# Fitting an antibody to a GIY-YIG domain-containing protein

How do you grip a surface where leucine, isoleucine and tryptophan lie among glutamines, serines and exposed backbone? Covering hydrocarbon usually pays, but every polar group taken out of water needs a new partner. That is the problem at this site on a GIY-YIG domain-containing protein from Gammaproteobacteria.

Here is the target: MTEPVIWQLYMVQTAAGALYTGITLDVIRRFRQHQQGTGAKALRGKGPLSLQYSSVVGSRAAASRLEYQVKQLTRGKKLQIIASQPASLADWLTQNG

And here is our starting antibody Fv: VH: QVQLQESGPGLVKPSETLSLTCTVSGFSVSDHNLHWVRQAPGKGLEWLGVIIPPGYTAYNTPFTSRLTISVDTSKNQFSLKLSSVTAADTAVYYCARHWAKVLDHWGQGTLVTVSS VL: EIVLTQSPDFQSVTPKEKVTITCRASQSVSYALHWYQQKPDQSPKLLIKHATTLDSGIPSRFSGSGSGTDFTLTINSLEAEDAATYYCQQNIDLPLTFGQGTKLEIK

A model of the two together, with the target as the first chain:
Amino acid sequence: MTEPVIWQLYMVQTAAGALYTGITLDVIRRFRQHQQGTGAKALRGKGPLSLQYSSVVGSRAAASRLEYQVKQLTRGKKLQIIASQPASLADWLTQNG
Amino acid sequence: QVQLQESGPGLVKPSETLSLTCTVSGFSVSDHNLHWVRQAPGKGLEWLGVIIPPGYTAYNTPFTSRLTISVDTSKNQFSLKLSSVTAADTAVYYCARHWAKVLDHWGQGTLVTVSS
Amino acid sequence: EIVLTQSPDFQSVTPKEKVTITCRASQSVSYALHWYQQKPDQSPKLLIKHATTLDSGIPSRFSGSGSGTDFTLTINSLEAEDAATYYCQQNIDLPLTFGQGTKLEIK
């Protein structure tokens, strides 16, 4: 019996205030990679970085769909997610997306 | 141990600016969303706004023209300014921390009275 | 803005009774509904998060149920220390909003 694989969605803010959205199996490890410059190219040299949001999602397919939807949001809507900190991002998107 | 403590003048004259500071310990103001909530005497709780590190804010609609929330990371504090106050702004003001999707820790609250 | 309406506004109850407080949202908040207890001259204290989960250290006589628009806080076998005002609060959307409160008094 294998352990279920649970994908998470997260958002990181750069020093300049830009918001980056990603998915991963381990938000803490991935965020550390971004901080160390070994993660996404878009975040290299953009520090200090701040982890602004994370949510458990489920399958990779579900997380990828949510990632695409979040990336299409305006900055204002992304900040609304960060401000309200909804436990379920899918539910938030149903009502606000 | 997480603690938040409000401070500031307890009496403010009408038309002036109400100014409060929340001093925190046990965590950094730069790592959490931080909220102000108030409660008029004998009334319910009213959310005023939030500051998202490093400085983005969102305010409840009635307050958008009068409310400023700011953070001072060097002092581990965040602040509230509410301009043009009236007697309707008399309330106990609370600061609170957003953690694990909930407002998990609140300050003890401070009463601000708006009176001539 | 999502309006949360609690019922009743006030209830006088006898110790050891079961107490039910309801919260109705003007639109779905899914499970993003939390309950707070506020005793006189104190700040609010989180009781139940995400509609049904007791916060750490909260007595098991408290429970929450519901999702979407209709939520219930239940206190089984009320104790004298439970005399307080209870608020529901949603965080699915901004502004964050609270119910108007339910005040419980002990007879």

Every structure and binding effect we discuss is computed, with nothing measured at the bench. We compare each candidate with the reference, the best design so far. Antibody residues carry H: or L: for the heavy or light chain, target residues have no prefix, and numbering runs sequentially along each chain.

## 1. H:N33D

We begin with H:N33D, and the modelled interaction gets much weaker. In CDR-H1, the asparagine hydrogen-bonds to the backbone of I82, whereas the aspartate variant cannot be placed reliably. The likely problem is trading a hydrogen-bond donor for a negative charge.

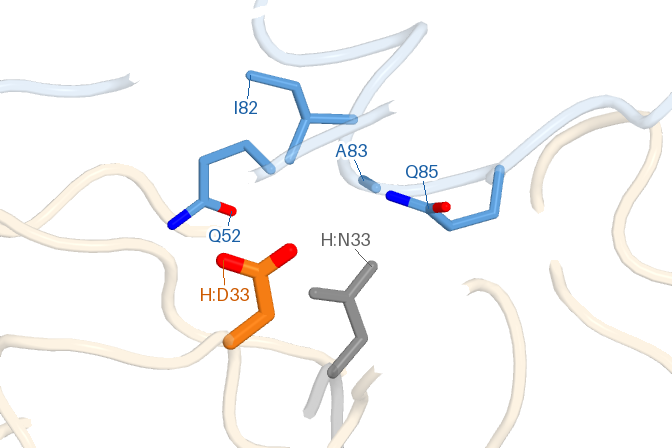
H:N33D near Q52, I82, A83 and Q85, with the old side chain gray, the new one orange and target residues blue. In every panel, a dashed line is a polar contact in that particular model; some don't hold up in repeat predictions, and the text doesn't count them.

## 2. H:Y56K

The calculation strongly disfavors H:Y56K. This CDR-H2 tyrosine rests against L79, and with lysine the binding geometry becomes uncertain. A flexible, charged chain is probably a poor substitute for a broad ring over leucine.

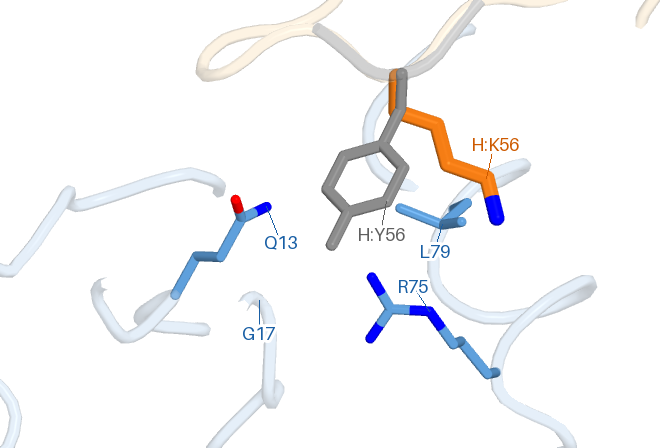
H:Y56K overlaid on the reference pose, with Q13, G17, R75 and L79.

## 3. H:P54L

With H:P54L, the modelled interaction is essentially unchanged. The CDR-H2 proline only grazes Q13, while leucine packs against it. Elsewhere, though, H:P53 loses its hydrogen bond to Q52, and some packing on S84 and W92 disappears. These effects may cancel, and we keep proline.

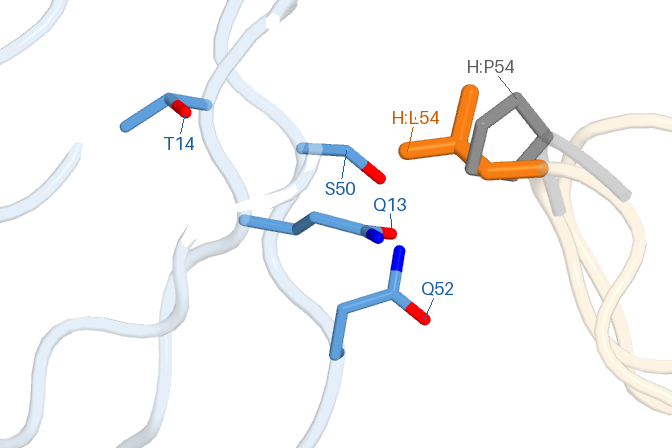
H:P54L beside Q13, T14, S50 and Q52.

## 4. H:P53L

Next door, H:P53L weakens the modelled interaction. Both residues bond to Q52 through their backbone. H:P54 gains packing on Q13 while H:H98 loses it on S84, an exchange that does not clearly explain the result.

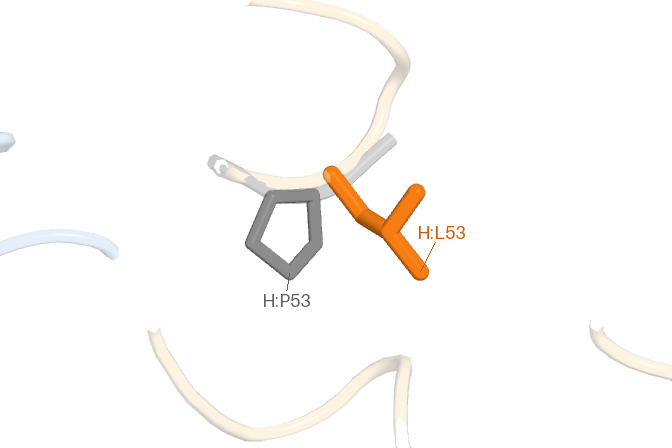
H:P53L, with no target residue close enough to be drawn.

## 5. L:L94F

On the light chain, L:L94F is heavily disfavored by the calculation. The CDR-L3 leucine nestles against Q80, A83 and S84 on a target helix. Phenylalanine yields no trustworthy arrangement, perhaps because its ring is too bulky.

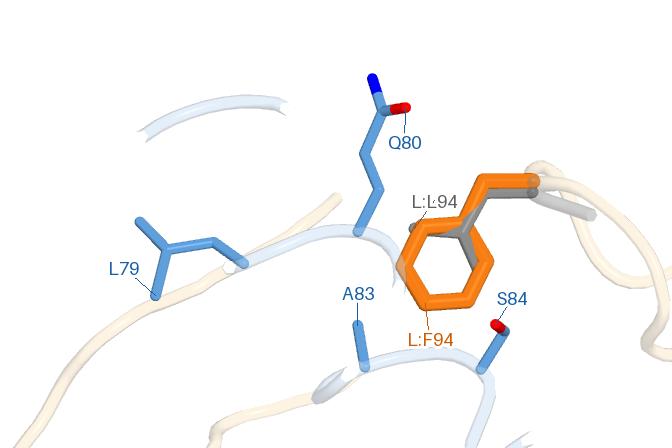
L:L94F laid onto the reference pose, near L79, Q80, A83 and S84.

## 6. L:S30D

L:S30D makes the modelled interaction far weaker. The CDR-L1 serine touches D91 and hydrogen-bonds to it. We have no dependable structure for the variant, but repulsion between neighboring carboxylates is a plausible cause.

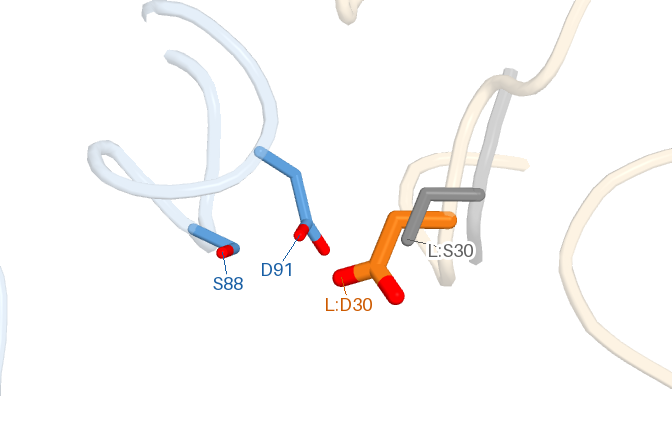
L:S30D alongside S88 and D91.

## 7. H:H35F

Now take H:H35F, which the calculation sharply disfavors. This CDR-H1 histidine hardly reaches A83, and the variant's placement is unresolved, so target contacts explain little. Histidine might instead support the antibody's own loops.

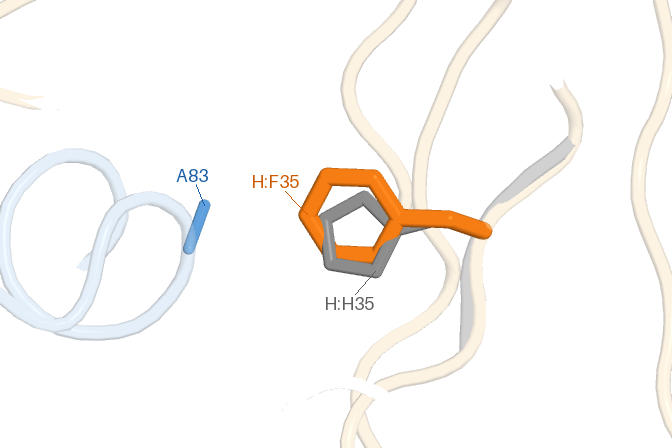
H:H35F superimposed on the reference pose, with A83.

## 8. H:I52R

With H:I52R, the modelled interaction weakens greatly. The CDR-H2 isoleucine lies against I82 and A83, and arginine leaves the complex poorly defined. A long, charged side chain presumably suits this nonpolar patch badly.

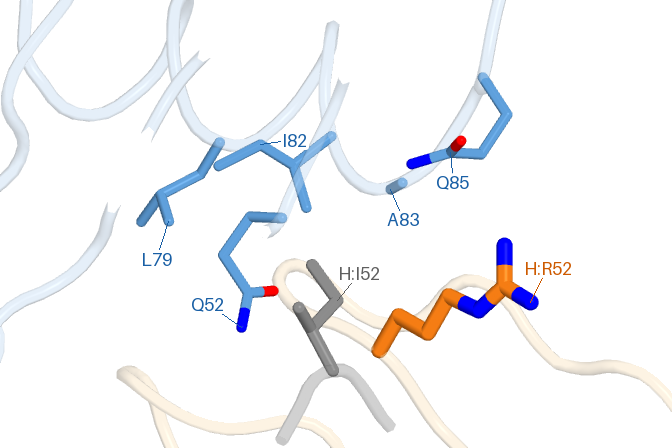
H:I52R among Q52, L79, I82, A83 and Q85.

## 9. H:I52L

H:I52L is also disfavored by the calculation, though less severely. Even with this isomer, we cannot tell whether the packing on I82 and A83 survives. Hydrophobicity alone seems insufficient, and where the chain branches may matter.

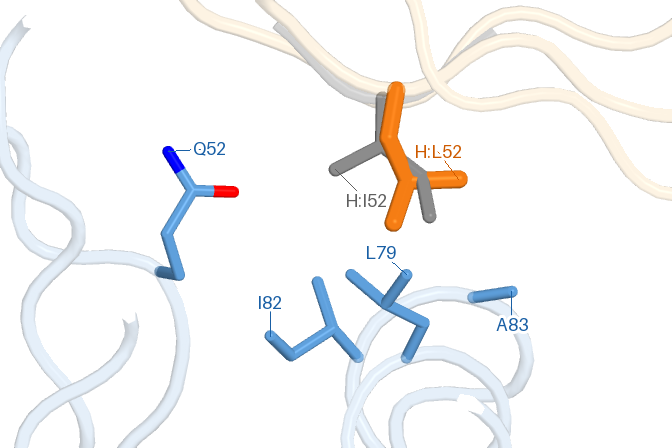
H:I52L with Q52, L79, I82 and A83.

## 10. H:H98M

H:H98M makes the modelled interaction stronger, and this candidate becomes the reference. In CDR-H3, histidine contacts S84 and Q85, while methionine packs only against Q85.

But look at the light chain. L:Q27 gains a hydrogen bond to Q95, and L:D93 bonds to W92 and N96, while L:I92 gives up its packing and backbone bond with W92. Flexible methionine may let the wider interface settle differently.

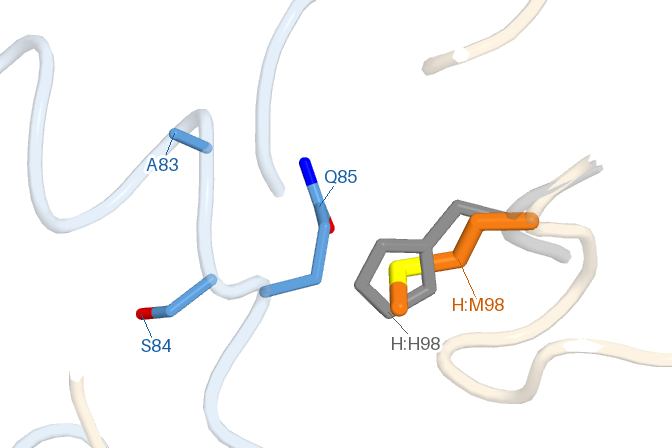
H:H98M next to A83, S84 and Q85.

## 11. L:L96E

Against that reference, L:L96E is strongly disfavored by the calculation. The CDR-L3 leucine merely brushes S84, and the glutamate variant has no reliable placement. So faint a contact explains little, though burying a charge could be costly.

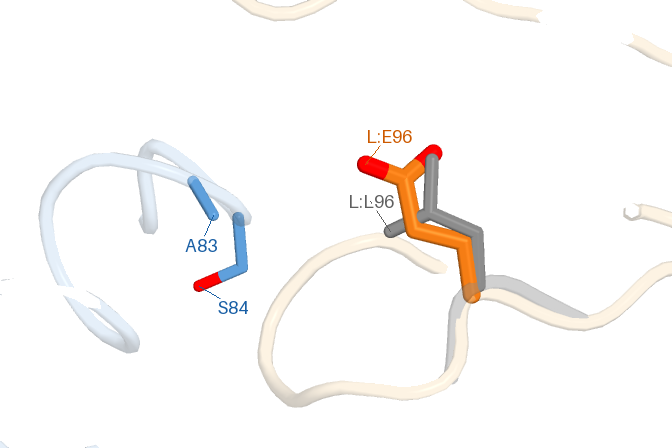
L:L96E overlaid on the reference pose, beside A83 and S84.

## 12. H:M98L

The modelled interaction gets weaker with H:M98L. Leucine still meets Q85, and L:I92 gains packing on P86. However, H:N33 loses a hydrogen bond to the A83 backbone, as does L:N91 to the Q85 backbone. A branched side chain may disturb their alignment.

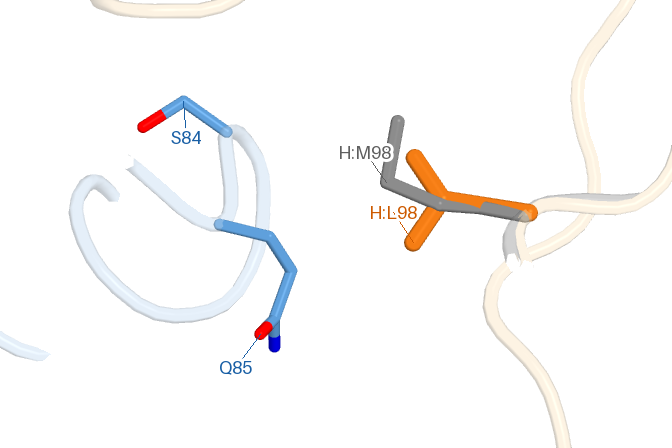
H:M98L near S84 and Q85.

## 13. H:P54S

The calculation favors H:P54S, so we carry it forward with H:H98M. Proline skims Q13, and serine only lightly touches Q13, Q52 and L79, but nearby H:Y56 gains packing on A83. Since leucine made no real difference here, removing proline seems insufficient. A small, polar residue may help the loop settle.

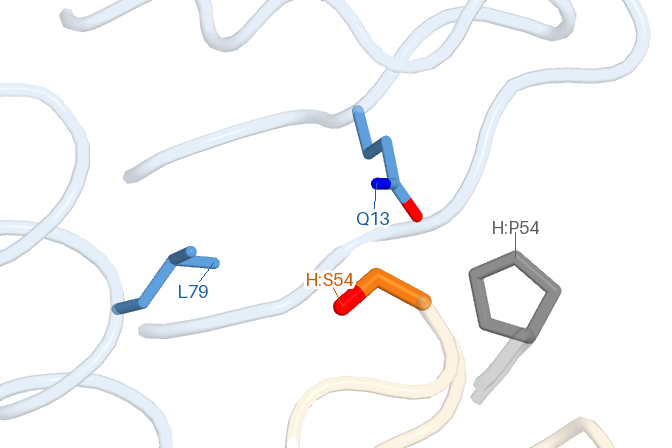
H:P54S with Q13 and L79.

## 14. H:M98Y

H:M98Y leaves the modelled interaction much weaker. Tyrosine keeps the packing on Q85 and even bonds to its backbone. Yet L:N91 loses its bonds to the S84 and Q85 backbone, and H:K101 loses packing on A87. The ring apparently gains its contact at its neighbors' expense.

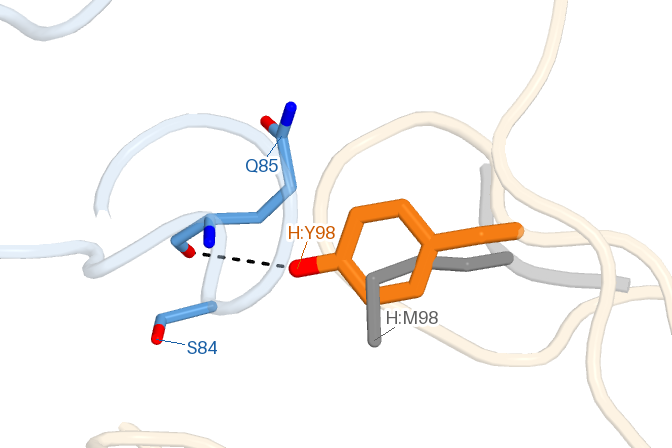
H:M98Y beside S84 and Q85.

## 15. L:L94S

L:L94S is disfavored by a wide margin in the calculation. Leucine covers A83 and S84 in this reference, whereas serine scarcely reaches S84, and the bond from L:D93 to W92 disappears. Taken with phenylalanine, this suggests a need for a medium-sized hydrophobic side chain.

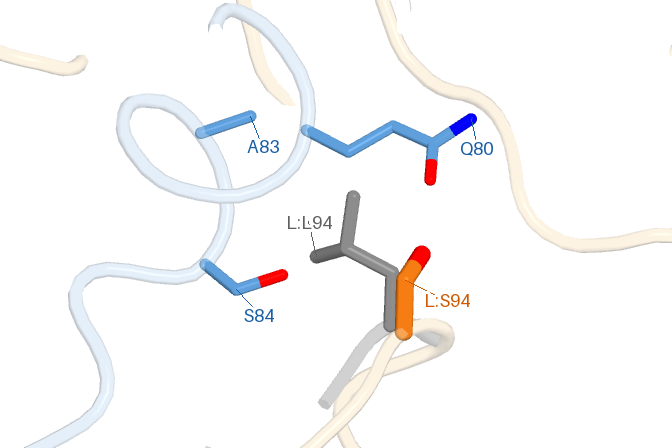
L:L94S near Q80, A83 and S84.

## 16. H:N33H

With H:N33H, the modelled interaction becomes far weaker. Histidine packs against I82, A83 and Q85 but lacks asparagine's hydrogen bonds to the I82 and A83 backbone. Recall the aspartate: both results point toward a compact, neutral amide.

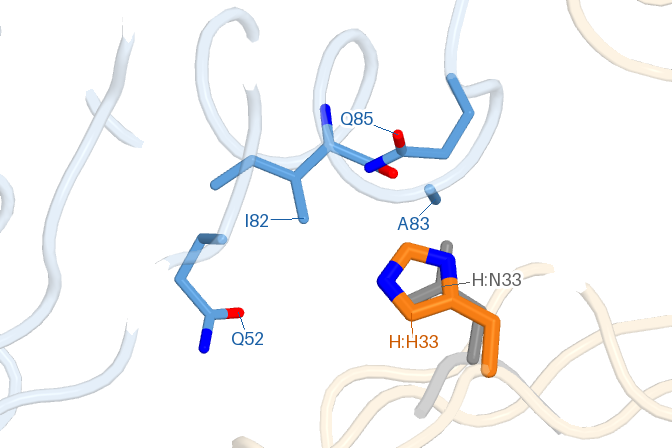
H:N33H among Q52, I82, A83 and Q85.

## 17. L:I92Q

L:I92Q strengthens the modelled interaction and joins the reference. By now the CDR-L3 isoleucine makes only glancing contacts. Glutamine packs against P86 and S88 and hydrogen-bonds to the backbone of A87 and S88, so an amide seems better matched to this loop. Meanwhile, H:K101 gains a bond to the P86 backbone, while losing its bond to Q85 and its packing on P86 and A87.

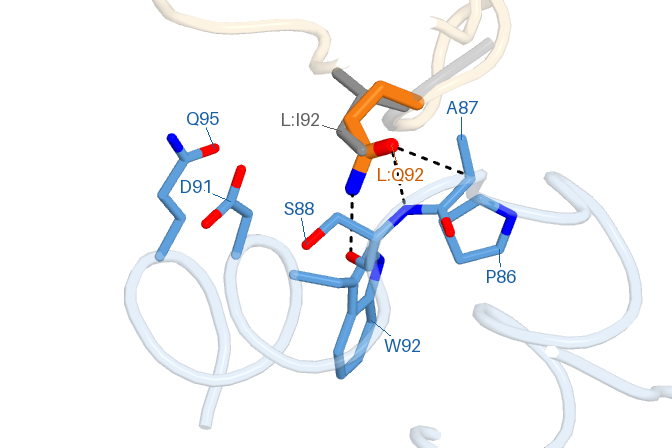
L:I92Q with P86, A87, S88, D91, W92 and Q95.

## What this target wants

Our best candidate combines H:H98M, H:P54S and L:I92Q. Its interface is confidently predicted, and its modelled interaction is much stronger than the starting design's.

Here is its sequence: VH: QVQLQESGPGLVKPSETLSLTCTVSGFSVSDHNLHWVRQAPGKGLEWLGVIIPSGYTAYNTPFTSRLTISVDTSKNQFSLKLSSVTAADTAVYYCARMWAKVLDHWGQGTLVTVSS VL: EIVLTQSPDFQSVTPKEKVTITCRASQSVSYALHWYQQKPDQSPKLLIKHATTLDSGIPSRFSGSGSGTDFTLTINSLEAEDAATYYCQQNQDLPLTFGQGTKLEIK

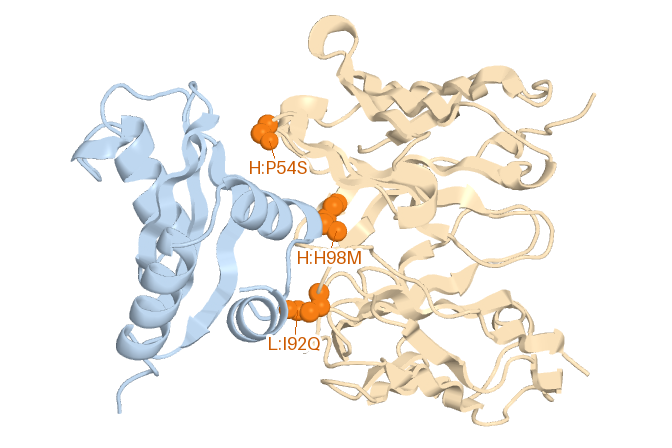
The whole final complex, with the target pale blue, the antibody pale orange and the changed side chains as orange spheres.

The predictions favor neutral amides along the target backbone from I82 to S88, supplied by H:N33, L:N91 and L:Q92. Around them, they favor closely fitted packing: isoleucine at H:52 against I82 and A83, tyrosine at H:56 over L79 and A83, and leucine at L:94 against Q80, A83 and S84. Flexible methionine does best at H:98, and small, polar serine at H:54. H:K101 bonds to the S54 and P86 backbone and L:D93 to W92 and N96, although these positions, like L:91, are never varied.

The predictions argue against adding charge at H:33, H:52, H:56 or L:96, placing an acid at L:30 opposite D91, or swapping H:H35 for phenylalanine. They also discourage large rings at H:98 and L:94, and shrinking L:94 to serine. Above all, they favor side chains that fit their own patch while leaving their neighbors able to reach the target's backbone.